Side-chain replacements in a minibinder for a fungal C6 zinc finger protein

The target was a C6 zinc finger protein from the Colletotrichum acutatum species complex, or possibly one domain of it: MVFFHGSRSIALASMALHTTTSLTHPVIGYTMGMLADRERTSKKQYLSTLLARIGETESNEHYETYLHAAEELEATFAVLAEFPESRDIFHGFLWISNVSDHRGDLIALIQGRNASQEALVVYTYFCKIIQRLPARWWSEKWVRGLKDGAFASLDEEHRAWVVELPSWT

The starting binder was a 68-residue minibinder: SLEEKLKKLIEILEMLGGEIGEKIAKLIQSGDDEESKELLKEIRKLGKDIKKMLFMIAEAKEEIAKEQ

Predicted complex (target, then binder):
Amino acid sequence: MVFFHGSRSIALASMALHTTTSLTHPVIGYTMGMLADRERTSKKQYLSTLLARIGETESNEHYETYLHAAEELEATFAVLAEFPESRDIFHGFLWISNVSDHRGDLIALIQGRNASQEALVVYTYFCKIIQRLPARWWSEKWVRGLKDGAFASLDEEHRAWVVELPSWT
Amino acid sequence: SLEEKLKKLIEILEMLGGEIGEKIAKLIQSGDDEESKELLKEIRKLGKDIKKMLFMIAEAKEEIAKEQ
Repeated sequence: MVFFHGSRSIALASMALHTTTSLTHPVIGYTMGMLADRERTSKKQYLSTLLARIGETESNEHYETYLHAAEELEATFAVLAEFPESRDIFHGFLWISNVSDHRGDLIALIQGRNASQEALVVYTYFCKIIQRLPARWWSEKWVRGLKDGAFASLDEEHRAWVVELPSWT
Repeated sequence: SLEEKLKKLIEILEMLGGEIGEKIAKLIQSGDDEESKELLKEIRKLGKDIKKMLFMIAEAKEEIAKEQ
């Protein structure tokens, strides 16, 4: 699991370098600033129920995908909880863009009848985090996605995995 | 102006965010294999477009910072 965290940080920096022709490009600096915030957070665990429940899926063939997405979400929440000035849409959009990639790929697990209950739990937590950010005109679509999609598609067992998010104050 | 450009880029990012959220909701509810494949393709393109917008927004923010 530590390998995924370190590998992902390197992958994000490498992706920024790959999409630009300069190591001093502003996008590289902005991306590294977001990663630096994640390194500055306390070691407190915020999404304990989610991480514990995903940990119980260790024998599942998709365990690494669930764990990766959940750990990235924990890191995202920790930054938002500890740094009020970083409560902006960029961390959320970075998360969703990374889990919708062919390589990484929680979104492939939530297709219709074959949807992974575990993947739907992680996505539900993401929608709850976005809902907590200051209200935006686009937030309704994420709330609609939560109500009409991910949470509604969970069975009784996995709905119990979705608990209230910790307070930021 | 750079500030007007930044505002437009952020509006586009937010529009893409709303769109990707809506398509993921549809993907979750889809019972049809061909519909799901097309939705997933669209979602992946939106994810790439969001990454590009994040790059452009960061570039615009730095340009503004240099002028101030």

The binder laid two helices across a largely helical site. Its first helix met the target's W137, W138 and W142 and a hydrophobic patch around I110, L120 and Y123. Its second ran from target I107 past F93 and F90 toward Y30 and P26. All structures and binding effects here were predicted by computation and should not be taken as experimental findings.

Each step made one or more replacements in the best binder so far, called the reference, and was judged against it.

Step 1 replaced I with E at position 50, where the second helix rested against target F93. Set against the target, the variant showed a large predicted loss in affinity and was dropped. It could not be placed reliably, probably because a carboxylate pays heavily for giving up water beside an aromatic ring.

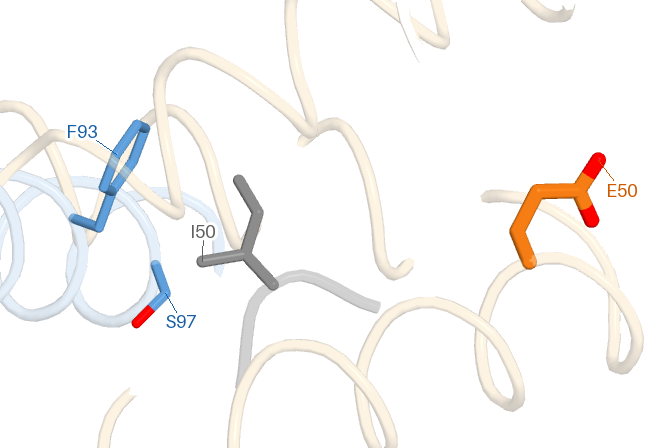
I to E at position 50, overlaid on the earlier pose, with the old side chain gray, the new one orange, and target F93 and S97 blue. Here and below, any dashes link polar atoms that lie close in one sampled model; the text goes by what most predictions agree on, which may be fewer bonds.

Step 2 changed E to A at position 62, which had leaned on target P26. Predicted affinity increased, and this variant became the reference. The alanine made no lasting contact, and binder K61 loosened from target F90. These contacts did not explain the gain, though alanine's preference for helices may have helped.

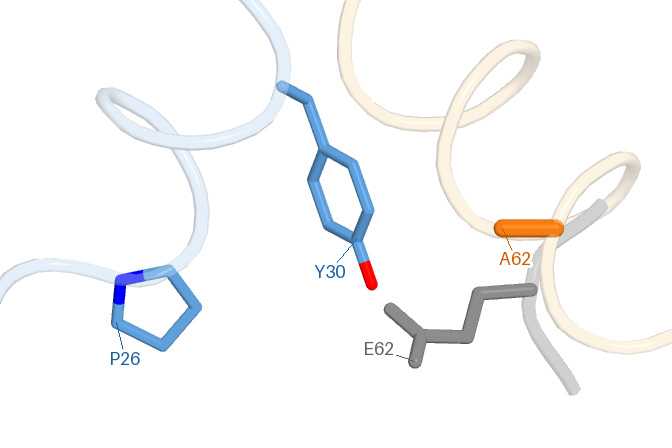
E to A at position 62, with target P26 and Y30.

Step 3 combined E to I at position 14, I to V at position 28 and E to R at position 59. Binder E14 had formed a salt bridge with target R136, binder I28 had nestled among target I110, L120, Y123 and A150, and position 59 had no regular partner. In short, binding was predicted to be worse, and the reference stood. The salt bridge disappeared, and the valine lost target Y123 and A150 while gaining a backbone hydrogen bond to G112. An underfilled hydrophobic patch was one plausible cause, but no replacement was tested alone.

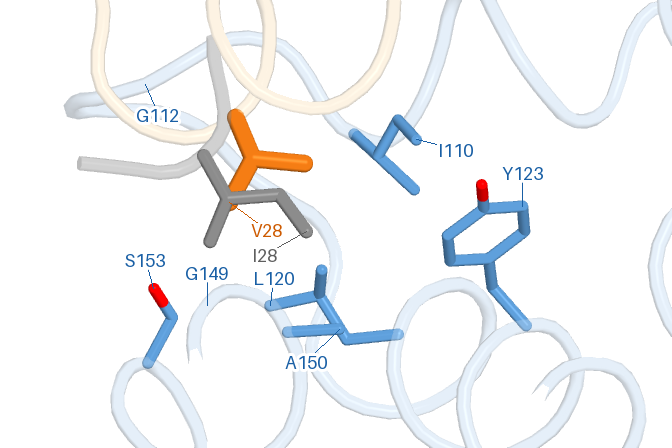
I to V at position 28, with target I110, L120, Y123 and A150.

Step 4 tried E to Y at position 14, where the glutamate lay against target W137 and W138 besides pairing with R136. The complex was expected to form about as readily, so the glutamate stayed. The tyrosine met target I89, F93 and W138, suggesting that new hydrophobic contact made up for the lost charge pair.

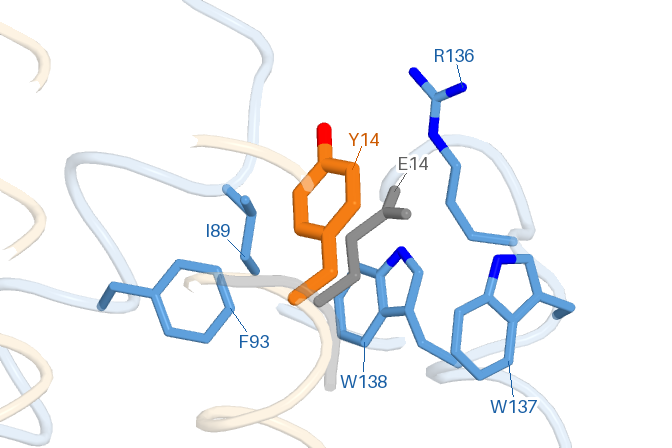
E to Y at position 14, with target I89, F93, R136, W137 and W138.

Step 5 changed K to S at position 51, which had rested on target S97. The prediction against the target was essentially no change in affinity, and the lysine was retained. The serine only grazed S97, so the longer side chain's packing apparently contributed little.

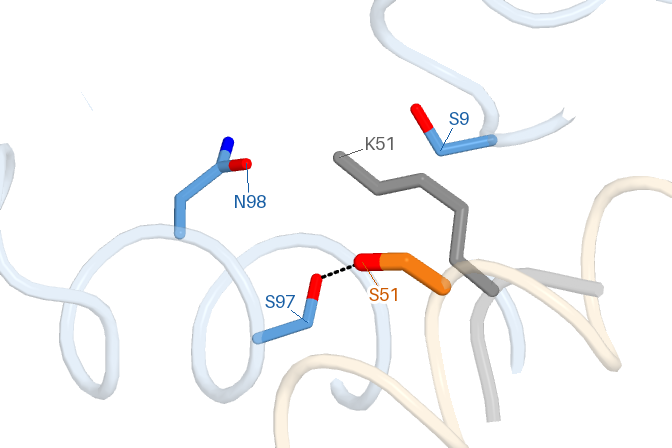
K to S at position 51, with target S97 and N98.

Step 6 brought together Q to E at position 29, G to L at position 31 and I to V at position 50. The glutamine had brushed target G149 and S153, the loop glycine's backbone had hydrogen-bonded to target R113, and the isoleucine had touched target F93 and S97. Computed affinity fell far below that of the reference, and the set was discarded. No dependable bound arrangement emerged. Leucine may have strained a loop suited to glycine, or valine may have covered F93 too thinly, but the effects could not be separated.

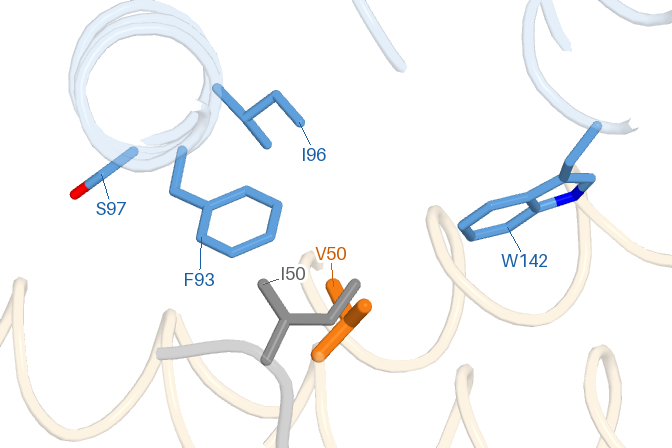
I to V at position 50, with target F93, I96, S97 and W142.

Step 7 made three replacements: G to A at position 21, L to F at position 27 and K to R at position 61. On the target, the glycine had skimmed W142 and L146, the leucine had met Q111 and the G112 backbone, and the lysine had grazed F90. The prediction, briefly, was little change in binding, and none was kept. The alanine settled against target W142 and L146, the phenylalanine added target I107, A108 and I110, and the arginine reached target Y30. Binder L40 lost target I107, so some new packing may merely have displaced old packing.

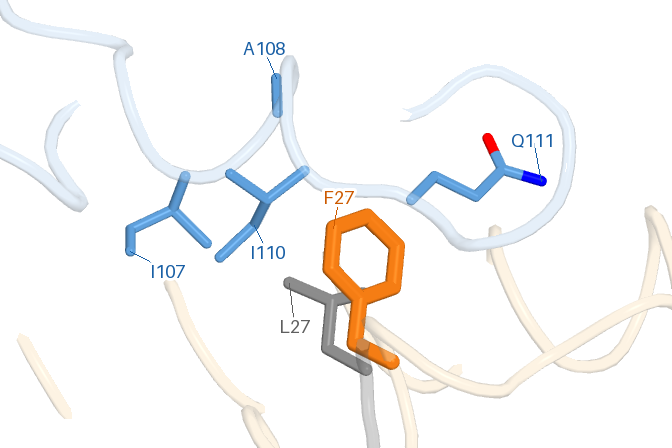
L to F at position 27, with target I107, A108, I110 and Q111.

Step 8 changed M to E at position 15, which had only glancing contact with target W137. The modelled complex formed about as readily, leaving the reference in place. The glutamate touched W137 just as lightly, while binder D33 gained a salt bridge to target R113. Position 15 was probably exposed enough to keep a charge hydrated.

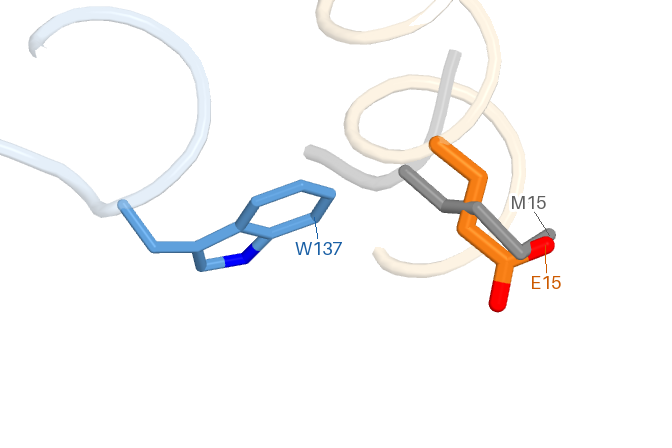
M to E at position 15, with target W137.

Step 9 replaced I with M at position 43, which had pressed against target I107. The result was a large loss in computed affinity, and the isoleucine stayed. Methionine still reached I107, but binder I24, R44 and I50 lost their packing against target I96, H102 and S97, respectively. The longer, unbranched chain seemed to have shifted how both helices sat.

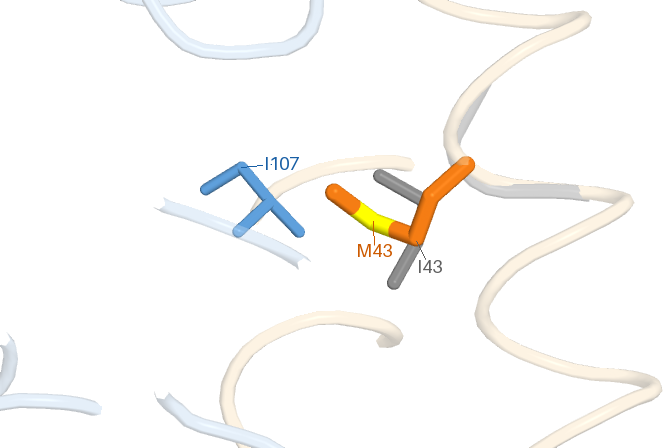
I to M at position 43 beside target I107, with the old binder overlaid on the new pose.

Step 10 combined I to S at position 24, K to I at position 51 and F to N at position 55. The isoleucine had lain among target I96, Y123 and L146, the lysine on target S97, and the phenylalanine on target V27. Predicted affinity decreased sharply relative to the reference, which was retained. The variant's position on the target was uncertain. Turning two hydrophobic contact residues polar was a likely cause, although no single replacement could be blamed.

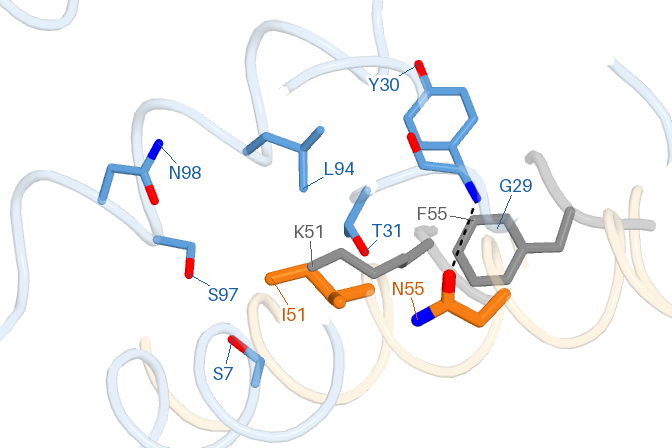
K to I at position 51 and F to N at position 55, with target Y30, L94, S97 and N98.

Step 11 tested G to A at position 21 alone, where the glycine lay just within reach of target W142 and L146. In brief, binding was expected to stay about the same, and the replacement was not adopted. The added methyl group rested on W142, apparently too small a benefit to matter by itself.

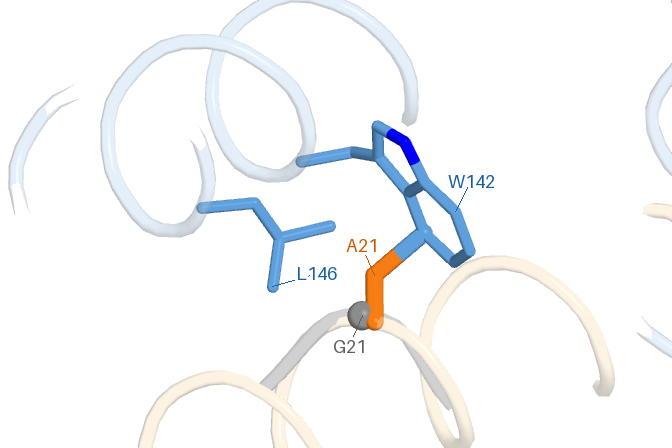
G to A at position 21, with target W142 and L146.

Step 12 changed I to L at position 43, K to E at position 51 and K to P at position 61. The old residues had touched target I107, S97 and, faintly, F90, respectively. The complex was predicted to form far less readily, and the variant was set aside without a trustworthy placement. Proline could have broken the second helix, leucine could have fitted poorly, or glutamate could have been repelled by target D101.

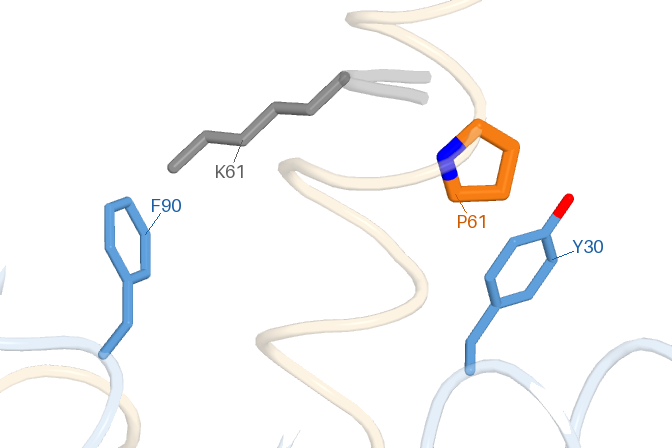
K to P at position 61, overlaid on the earlier pose, with target Y30 and F90.

Step 13 replaced I with R at position 20, which had sat against target W142. Modelling with the target gave a large loss in affinity, so the reference held. The arginine instead met target I96 and hydrogen-bonded to S100, while binder I24, I28 and G31 lost target I96, Y123 and R113, respectively. Accommodating a long, charged side chain probably disturbed the first helix's fit.

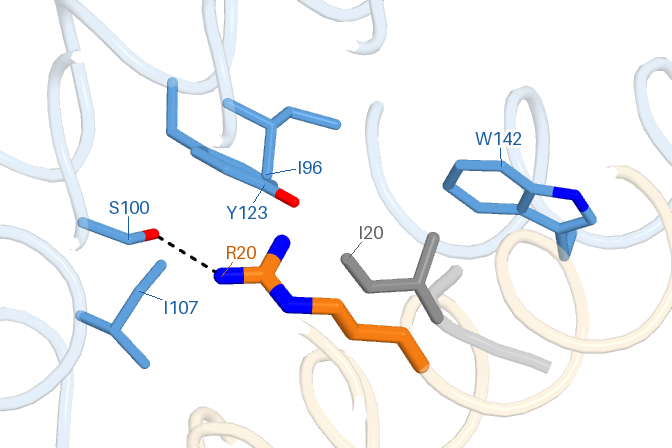
I to R at position 20, with target I96, S100, Y123 and W142.

Step 14 joined L to I at position 13, L to A at position 54 and F to Y at position 55. Binder L13 had touched target F93, binder L54 had spanned target F90, F93 and L94, and binder F55 had met target V27. Predicted affinity decreased relative to the reference, and all three were dropped. The isoleucine kept F93, but the alanine held only F90, the tyrosine found no stable partner, and binder G31 lost its bond to target R113. Reduced hydrophobic coverage by the second helix was a reasonable explanation.

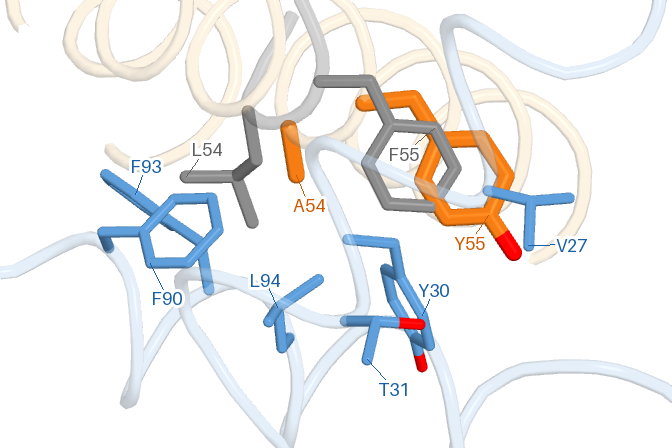
L to A at position 54 and F to Y at position 55, with target V27, F90, F93 and L94.

Step 15 introduced S to Q at position 30, L to S at position 40 and I to E at position 43. The serine had skirted target G112 and R113, while the other two had covered target I107, the leucine also reaching A108. The short verdict was much worse predicted binding, and nothing was carried forward. No convincing complex was obtained, plausibly because polar and charged groups now faced a nonpolar patch.

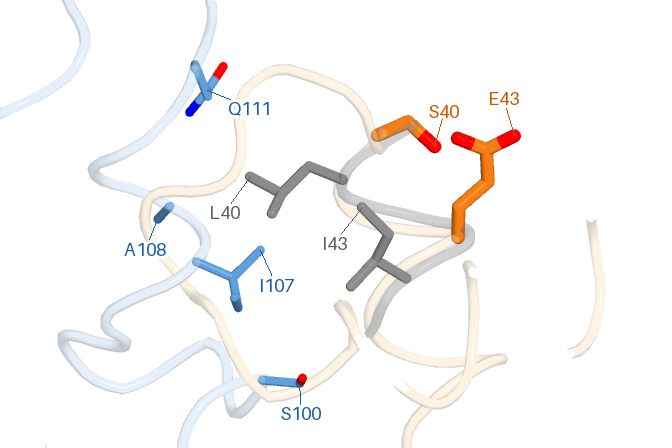
L to S at position 40 and I to E at position 43, overlaid on the earlier pose, with target I107 and A108.

Step 16 combined G to A at position 21, A to L at position 25 and K to R at position 66. The glycine had lightly met target W142 and L146, binder A25 had rested on target L146, and the lysine had no persistent contact. The complex was expected to form more readily, and this variant became the reference. Binder A21 lay against target K141 and W142, binder L25 stretched across target R144, G145 and D148, and binder R66 stayed free. Elsewhere, binder L13 and E22 gained packing on target I89 and K141, and binder R44 traded a salt bridge with target D105 for a hydrogen bond to the D101 backbone. Since A21 alone had been neutral, the leucine's reach was the likeliest contributor, though it was never isolated.

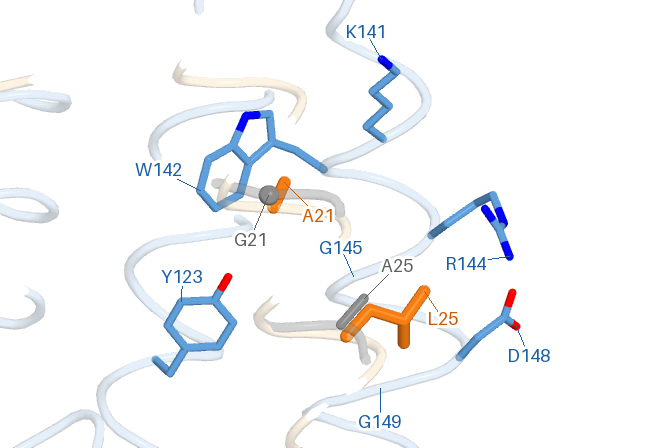
A to L at position 25 and G to A at position 21, with target K141, W142, R144, G145 and D148.

Step 17 changed E to P at position 14, where the glutamate paired with target R136, touched W137 and W138, and hydrogen-bonded to W138. The variant showed a predicted loss in affinity and was not kept. Proline retained only the packing on W138, binder R44 lost its bonds to the backbone of target D101 and G104, and binder A58 left target Y30. Because tyrosine had earlier been tolerated without the salt bridge, helix distortion and a lack of compensating contacts were likelier causes than lost charge alone.

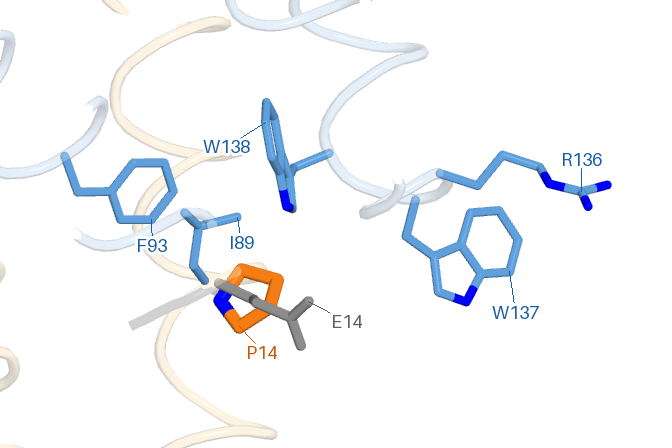
E to P at position 14, with target R136, W137 and W138.

The best design overall came from step 16 and carried G to A at position 21, A to L at position 25, E to A at position 62 and K to R at position 66. Its interface was modelled with confidence, and its predicted binding was far better than that of the starting binder.

Its sequence was: SLEEKLKKLIEILEMLGGEIAEKILKLIQSGDDEESKELLKEIRKLGKDIKKMLFMIAEAKAEIAREQ

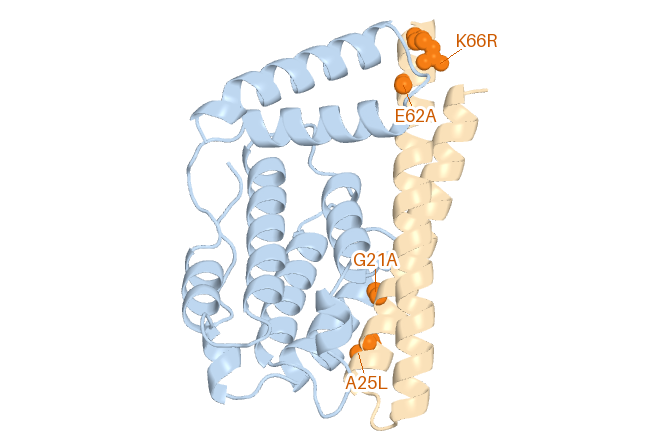
The whole final complex, with the target pale blue, the binder pale orange, and side chains that differ from the start as orange spheres.

For this target, the predictions favored a closely fitted hydrophobic face. Single replacements made the clearest case for isoleucine at binder positions 20, 43 and 50, facing target W142, I107 and F93. Combined replacements gave less direct support for keeping binder I24, I28, L40, L54 and F55 large and nonpolar, and for the loop glycine at 31. The favored additions were alanine at 62 and, as a set, leucine at 25 with alanine at 21 and arginine at 66.

There was more freedom at binder positions 14, 15 and 51, which accepted tyrosine, glutamate and serine, respectively, without a predicted gain. The predictions argued against charge at positions 20 and 50, against even a nonpolar change of shape such as methionine at 43, and against trimming the hydrophobic face or putting proline into either helix.